# Shaping a minibinder for the biofilm growth-associated repressor

Our target was the biofilm growth-associated repressor from Pseudomonadota.

Target sequence: MTPDLAMNPETMRAAADQASGLLKSLGNQHRLMILCALAQDEKSVGQLAALLGIRDSTVSQHLAILRRDRIIAGRRDGQTIWYRIDSDPARRVMQVLYDAFCGPQDAAPPAAGGPRSGHPA

Starting binder: SAFSEEEKEALFDRFMEVLMEIFGRIRERDPELLREAMRELREYFEENRGEDGPWMERVFRRLAERFGQ

The two are predicted to dock like this:
């Protein structure tokens, strides 16, 4: 059970510090794309590399930065590490970003002749 | 499918819109806290210019333009 922390001045400073830290961590295009991909589901280094179209080693370097900054966490399952978002502020930002790209407002009825809901690429 | 160059730029613009909304909310509730955060961000940018290079410069420039530094 989590009490409402919005009224505490120290909570407001902590939130501002987290937003600034998030900005520093996501001030890289690849790291932002990684978090977008993780907003859907856990992913491995190989899956992220395929999605972003870059080398596994480059993804690993960015994952190390995000992990150091406590934005993501990994869990080991056999020989594979599965990464997930592990920061509430980062999760909220990615949900807003995701809604802006694929929000319900783009499902307008006047475009009923356009069957875009199932178009992959 | 992999992100195209146009999709990567759109993602950056959307990311900046979200950050501006968050920082706008901070300014509404505590303008002094926003000024402190922007000063710390400028100091970070100056100390880490080569490490996160052009991306962070773009981010800071957009924030400074919106919030007047």
């Amino acid at each position: 059970m989590t009490p409402d922390l919005a009224m505490n001045p120290e909570t407001m400073r902590a939130a501002a510090d987290q937003a600034s830290g998030l900005l520093k961590s996501l001030g890289n295009q690849h790291r932002l794309m990684i978090l977008c991909a993780l907003a859907q589901d856990e992913k491995s280094v190989g899956q992220l590399a395929a999605l972003l179209g870059i080398r596994d080693s480059t993804v690993s370097q960015h994952l190390a930065i995000l992990r150091r900054d406590r934005i993501i966490a990994g869990r080991r399952d056999g020989q594979t590490i599965w990464y997930r978002i592990d920061s509430d502020p980062a999760r909220r930002v990615m949900q807003v970003l995701y809604d802006a790209f694929c929000g319900p407002q783009d499902a307008a009825p006047p475009a009923a002749g356009g069957p875009r809901s199932g178009h992959p690429a | 499918s992999a992100f195209s160059e146009e999709e990567k730029e759109a993602l950056f613009d959307r990311f900046m819109e979200v950050l501006m909304e968050i920082f706008g909310r901070i300014r509404e509730r505590d303008p002094e806290l926003l000024r402190e955060a922007m000063r710390e961000l400028r100091e970070y940018f100056e100390e880490n210019r080569g490490e996160d290079g052009p991306w962070m410069e773009r981010v800071f420039r957009r924030l400074a333009e919106r919030f007047g530094q």

Every structure and binding effect I describe was predicted by computation, not measured.

## Charged contacts and their neighbours

We began with tryptophan in place of Glu36, in the binder's second helix, and leucine in place of Val59, in its third. This variant ranked worse than the start. Glu36 had formed a salt bridge with target Arg13, and Val59 had rested against target Leu23. Tryptophan cannot supply that charge, but without a reliable pose, this explanation remained a guess.

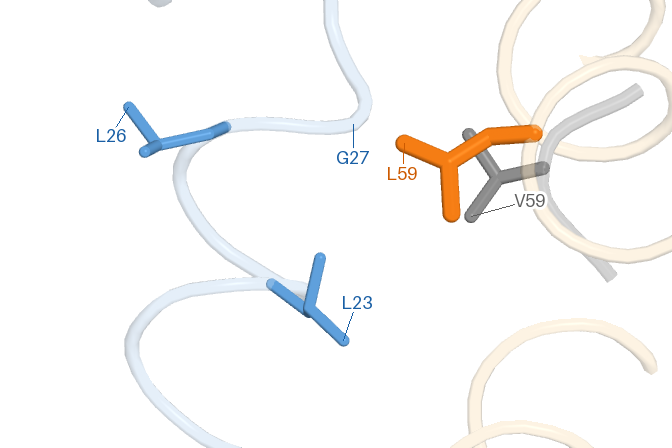
Leucine in place of binder Val59 near target Leu23, Leu26 and Gly27, with the old side chain gray, the new one orange and target residues blue. The close-ups each come from a single predicted structure, whose polar contacts are dashed; only those that persist from model to model count as bonds in the text.

Next came phenylalanine in place of Lys8, in the first helix, and serine in place of loop residue Asp52. Computed binding went down. Lys8 had leaned on target Met33, while Asp52 had paired with target Arg31, a salt bridge serine cannot make. The new contacts were uncertain.

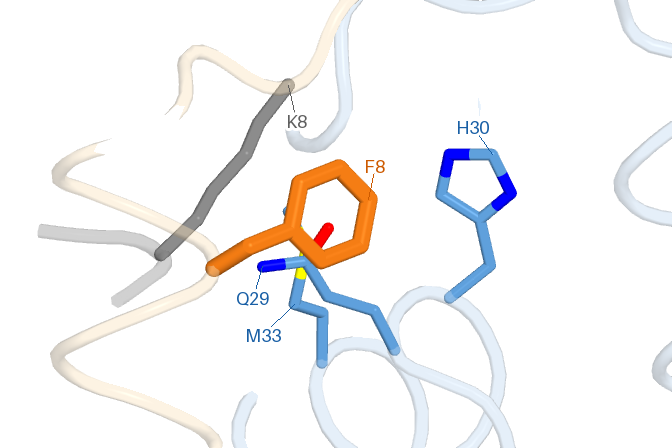
Phenylalanine in place of binder Lys8, laid onto the earlier pose near target Gln29, His30 and Met33.

What about tyrosine in place of Arg14, leucine in place of Arg29 and glutamine in place of Asp52? That combination was inferior by the score, and no trustworthy pose emerged. Arg14 had only grazed the target, but Arg29 had touched target Met12 and hydrogen-bonded to the backbone of target Ala6. Losing that bond, or the Asp52 salt bridge, may have mattered.

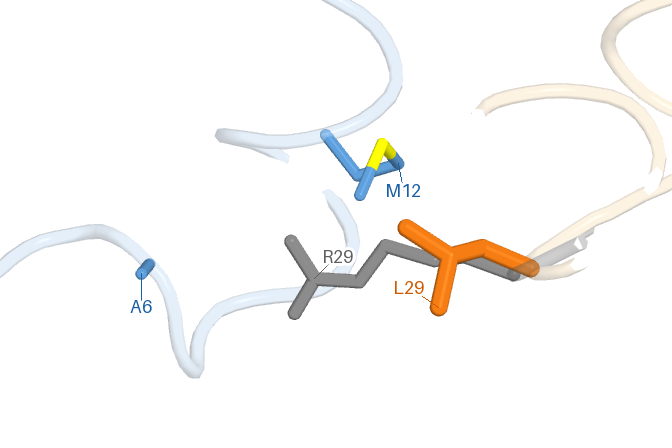
Leucine in place of binder Arg29, laid onto the earlier pose near target Ala6 and Met12.

Arginine in place of Tyr44, with tryptophan in place of Leu63, also ranked worse. Tyr44 had lain against target Lys24, and Leu63 had brushed target Leu23. Arginine might repel the lysine, though the geometry was too uncertain to tell.

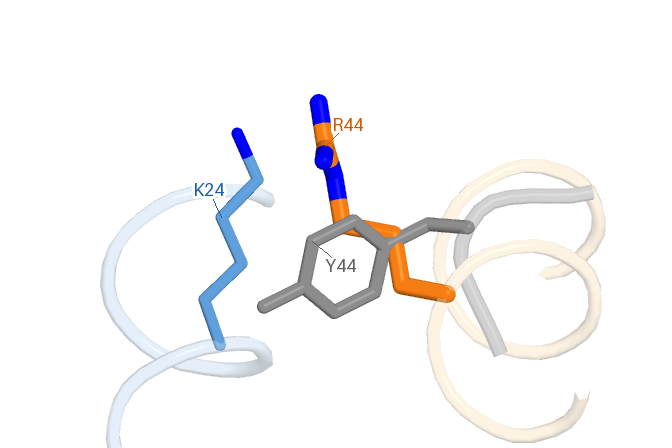
Arginine in place of binder Tyr44, beside target Lys24.

## The third helix and the loop before it

Then we had glutamine in place of Glu7, phenylalanine in place of Trp55 and glutamate in place of Met56. This variant ranked far better and became the running best. Position 7 made no lasting contact either way, and Phe55 covered target Gly27, Asn28 and Gln29, as tryptophan had. Where Met56 had hardly reached the target, Glu56 hydrogen-bonded to its Asn28. Binder Glu40 also no longer sat near the like charge of target Asp17. Both changes plausibly helped, but I can't credit any single substitution.

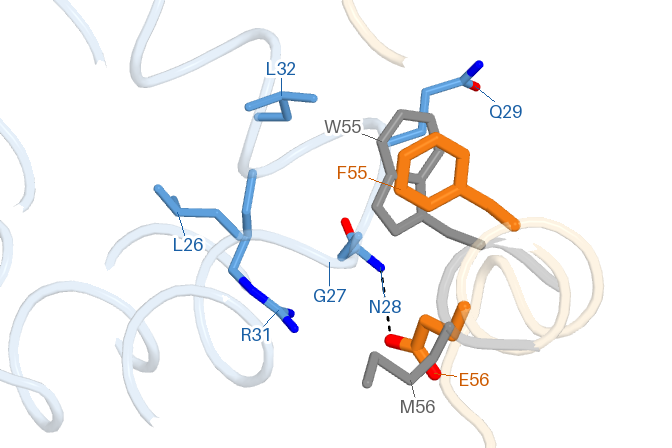
Phenylalanine in place of binder Trp55 and glutamate in place of Met56 near target Gly27, Asn28 and Gln29, with the old binder laid onto the new pose.

On that background, arginine in place of Lys8 and proline in place of Asp52 sent computed binding sharply down. Lys8 had packed against target Gln29 and Met33, whereas arginine found no stable partner. Position 52 made only glancing contact before and after. The binder shifted, perhaps because proline constrained its loop, and its Leu11 lost target Met33 and Cys36.

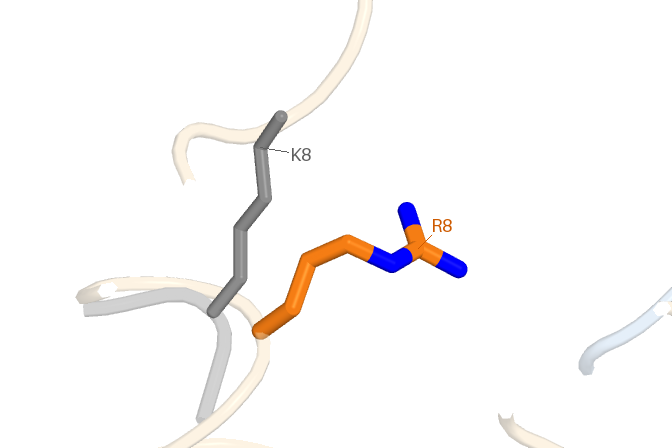
Arginine in place of binder Lys8, with the old binder laid onto the new pose and no target residue close enough to draw.

## Along the helical faces

Valine in place of Arg29 and serine in place of Leu41 were predicted to destabilize the complex greatly. Valine still reached target Met12. Leu41, however, had spanned target Ser20, Leu23 and Lys24, and serine kept only Leu23, which also lost its contact with binder Val59. A small polar side chain probably covered this patch poorly.

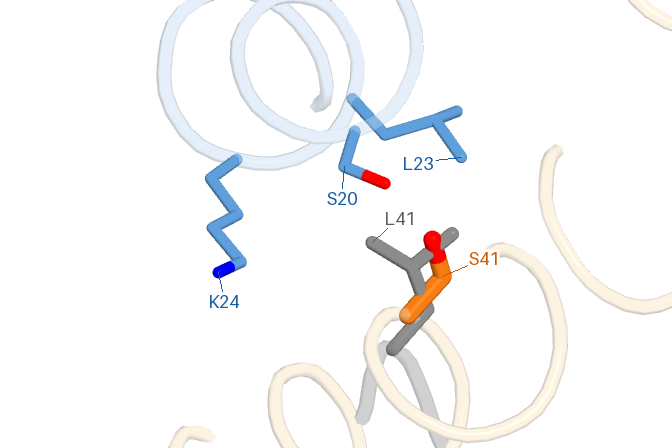
Serine in place of binder Leu41, near target Ser20, Leu23 and Lys24.

With valine in place of Phe12 and phenylalanine in place of Arg25, the design ranked far worse. Position 12 stayed in light contact, and Phe25 settled against target Thr2, Leu5 and Met12, engaging more than arginine had. Binder Leu11 lost target Cys36, but the contacts did not readily explain so large a drop.

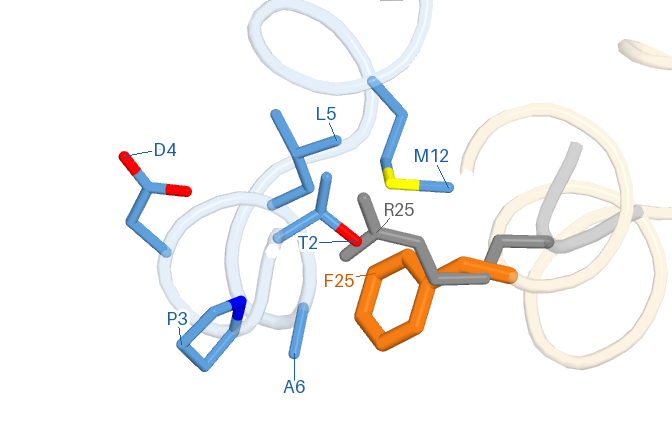
Phenylalanine in place of binder Arg25, near target Thr2, Leu5 and Met12.

Now consider tryptophan in place of Gln7, aspartate in place of Leu33 and glutamine in place of Tyr44. The result was far inferior by the score. The pose moved, Trp7 reached target Phe101, and Gln44 retained target Lys24. But Leu33 had nestled among target Met12, Arg13 and Ala16, and aspartate merely skimmed the latter two. I suspect this site preferred a hydrophobic partner despite the nearby positive charge.

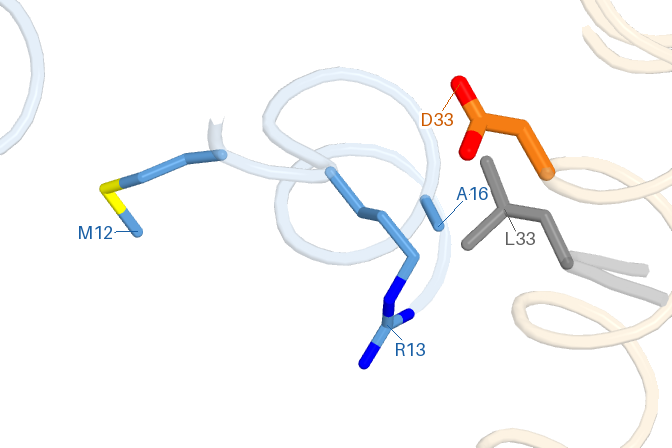
Aspartate in place of binder Leu33, near target Met12, Arg13 and Ala16.

Another variant carried leucine in place of Val18, glutamine in place of Glu36 and asparagine in place of Phe55. Computed binding fell steeply. Leu18 kept target Val93 but lost Val96, Gln36 gave up the salt bridge to target Arg13, and Asn55 let go of the target's Gly27 to Gln29 stretch. Any of these could have contributed.

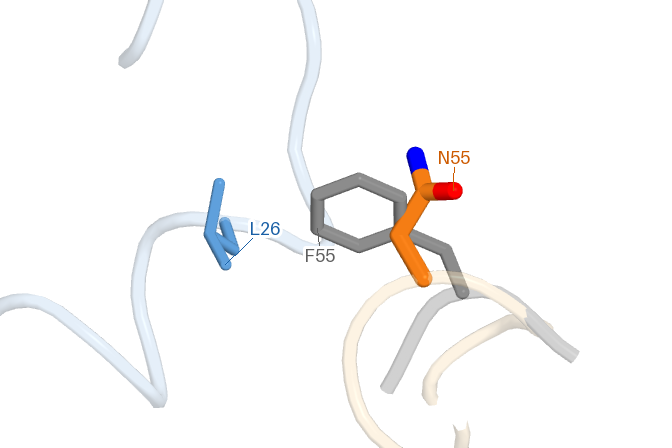
Asparagine in place of binder Phe55 near target Leu26, with the old binder laid onto the new pose.

## Aromatic positions around the interface

Tryptophan in place of Tyr44, together with valine in place of Glu51, ranked far worse. Either ring lay against target Lys24, position 51 had no persistent target partner, and binder Phe15 even gained target Gly27. The contacts left this outcome unexplained.

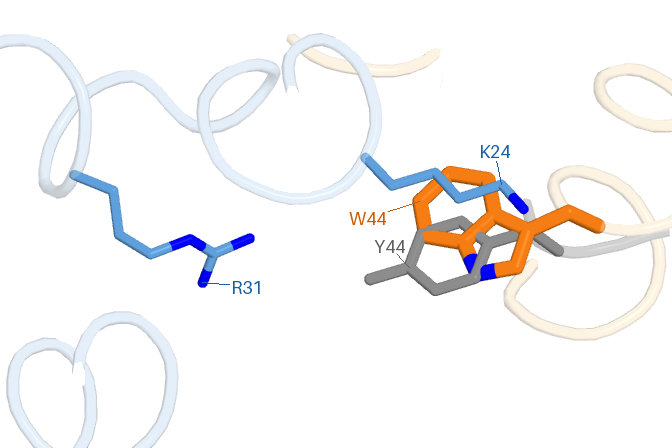
Tryptophan in place of binder Tyr44, near target Lys24 and Arg31.

Methionine in place of Phe3 and phenylalanine in place of Arg14 were predicted to destabilize the complex severely. In the running best, Phe3 had touched target Met33, and Arg14 had stretched along target Leu97 and Phe101. Hydrophobic replacements might seem suited to those partners, but there was no dependable pose to show what happened.

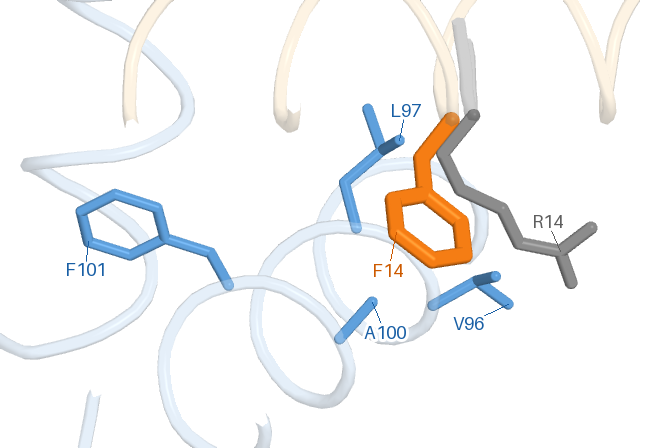
Phenylalanine in place of binder Arg14, near target Leu97, Ala100 and Phe101.

We then saw glutamine in place of Glu51 and tryptophan in place of Phe55. Computed binding went up, making this the running best. Position 51 still had no regular contact, and the restored tryptophan met target Asn28 and Gln29, though not Gly27. Elsewhere, binder Phe15 gained target Val93, and binder Asp52 packed against target Asn28, so the benefit may have been indirect.

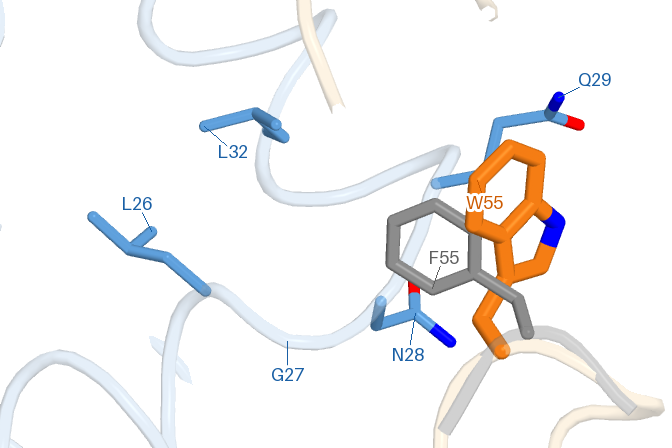
Tryptophan in place of binder Phe55, near target Gly27, Asn28 and Gln29.

## The first helix and the amino terminus

From there came methionine in place of Leu11, tyrosine in place of Arg29 and tryptophan in place of Tyr44. This variant ranked far worse. Leu11 had touched target Leu32, Met33, Cys36, Leu97 and Phe101, while methionine held only Leu32 and Met33. Tyr29 and Trp44 kept target Met12 and Lys24, respectively, but binder Phe15 lost target Val93. Packing along the first helix seemed poorer, though this variant alone could not say which substitution was responsible.

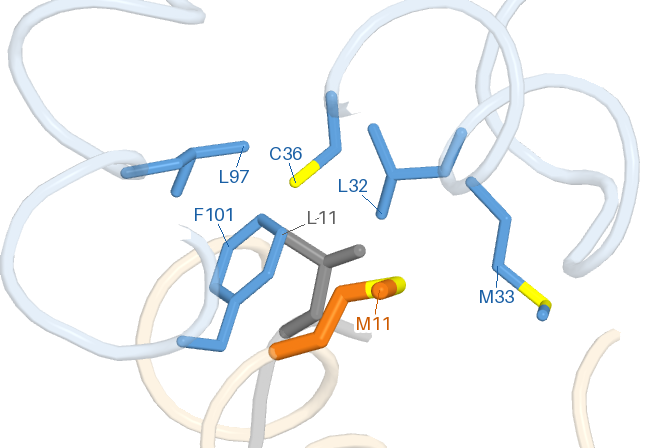
Methionine in place of binder Leu11, near target Leu32, Met33, Cys36, Leu97 and Phe101.

Methionine in place of Ser1, with glutamate in place of Phe15, proved far inferior by the score. Ser1 had scarcely engaged, but Phe15 had sat among target Leu23, Leu26, Leu32, Val93 and Leu97. Burying a charge there would likely be costly, although the variant could not be placed with confidence.

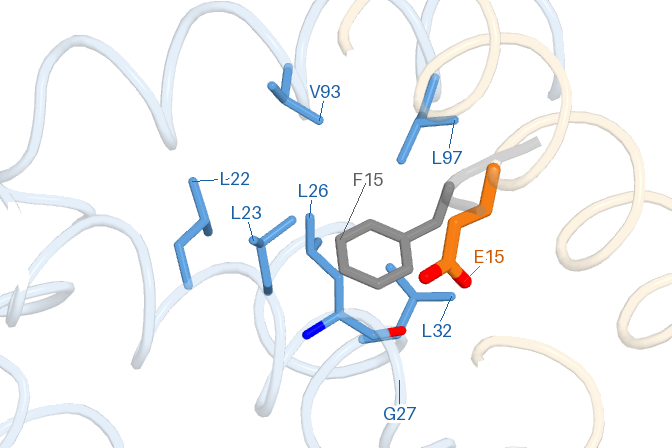
Glutamate in place of binder Phe15, near target Leu23, Leu26, Leu32, Val93 and Leu97.

And glycine in place of Ala2, with serine in place of Arg29? Computed binding went down a long way. Glycine preserved the backbone hydrogen bond to target Leu51 but lacked alanine's packing against it, while serine still touched target Met12. Binder Leu11, Phe15 and Met16 each lost some contact, suggesting a less snug first helix.

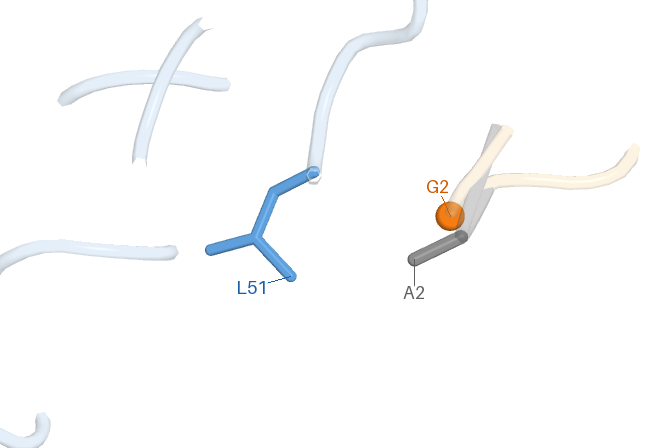
Glycine in place of binder Ala2, beside target Leu51.

Methionine in place of Leu11 and tryptophan in place of Tyr44, as a pair, ranked better and were carried forward. Met11 held target Leu32, Met33 and Phe101, and Trp44 stayed on target Lys24. Although methionine reached less than leucine had, binder Glu9 gained a hydrogen bond to target Gln29, and binder Phe12 and Phe15 gained target Leu32 and Gly27, respectively, perhaps compensating. Notice that the earlier variant containing this pair differed only by Tyr29, which isolated that tyrosine as harmful in this setting.

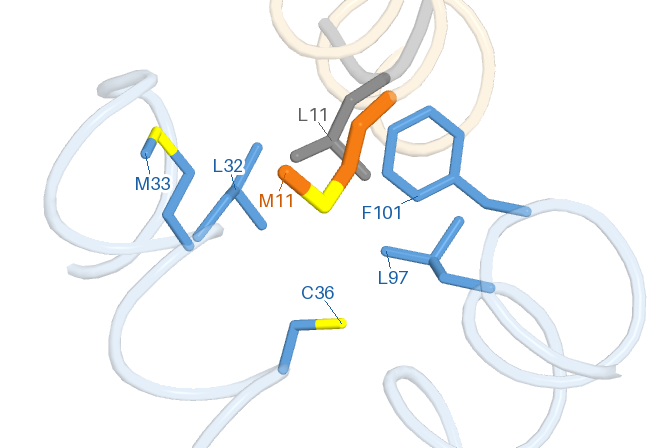
Methionine in place of binder Leu11, with target Leu32, Met33, Cys36, Leu97 and Phe101 drawn.

## The interface as a whole

That variant was the overall best, ranking far better than the start, with a confidently predicted interface. It differed from the start in carrying Gln7, Met11, Trp44, Gln51 and Glu56.

Final binder: SAFSEEQKEAMFDRFMEVLMEIFGRIRERDPELLREAMRELREWFEENRGQDGPWEERVFRRLAERFGQ

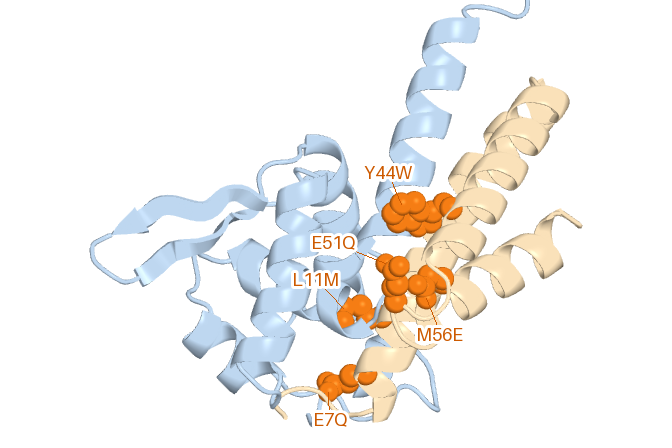
The final complex, with the target pale blue, the binder pale orange and side chains that differ from the start as orange spheres.

So what did this target want? The predictions favored a hydrophobic first-helix face: methionine or leucine at binder position 11 against target Leu32 and Met33, Phe15 in its nonpolar pocket, and Leu19 and Phe23 over target Ala19 and Leu23. Binder Leu33 and Leu41 extended that cover along the second helix.

Around this core, they favored aromatic rings at binder position 44, on target Lys24, and position 55, over target Asn28 and Gln29. Every running best kept Ala2, Lys8 and Arg29, along with Glu36 and Asp52, which ended up paired with target Arg13 and Arg31. Glutamate at binder position 56 accompanied the one large gain.

The predictions argued against tyrosine at binder position 29, acids at 15 or 33, small polar side chains at 41 or 55, and removing the charge at 36 or 52. Only the tyrosine was isolated, so take the others as inferences from substitutions made together.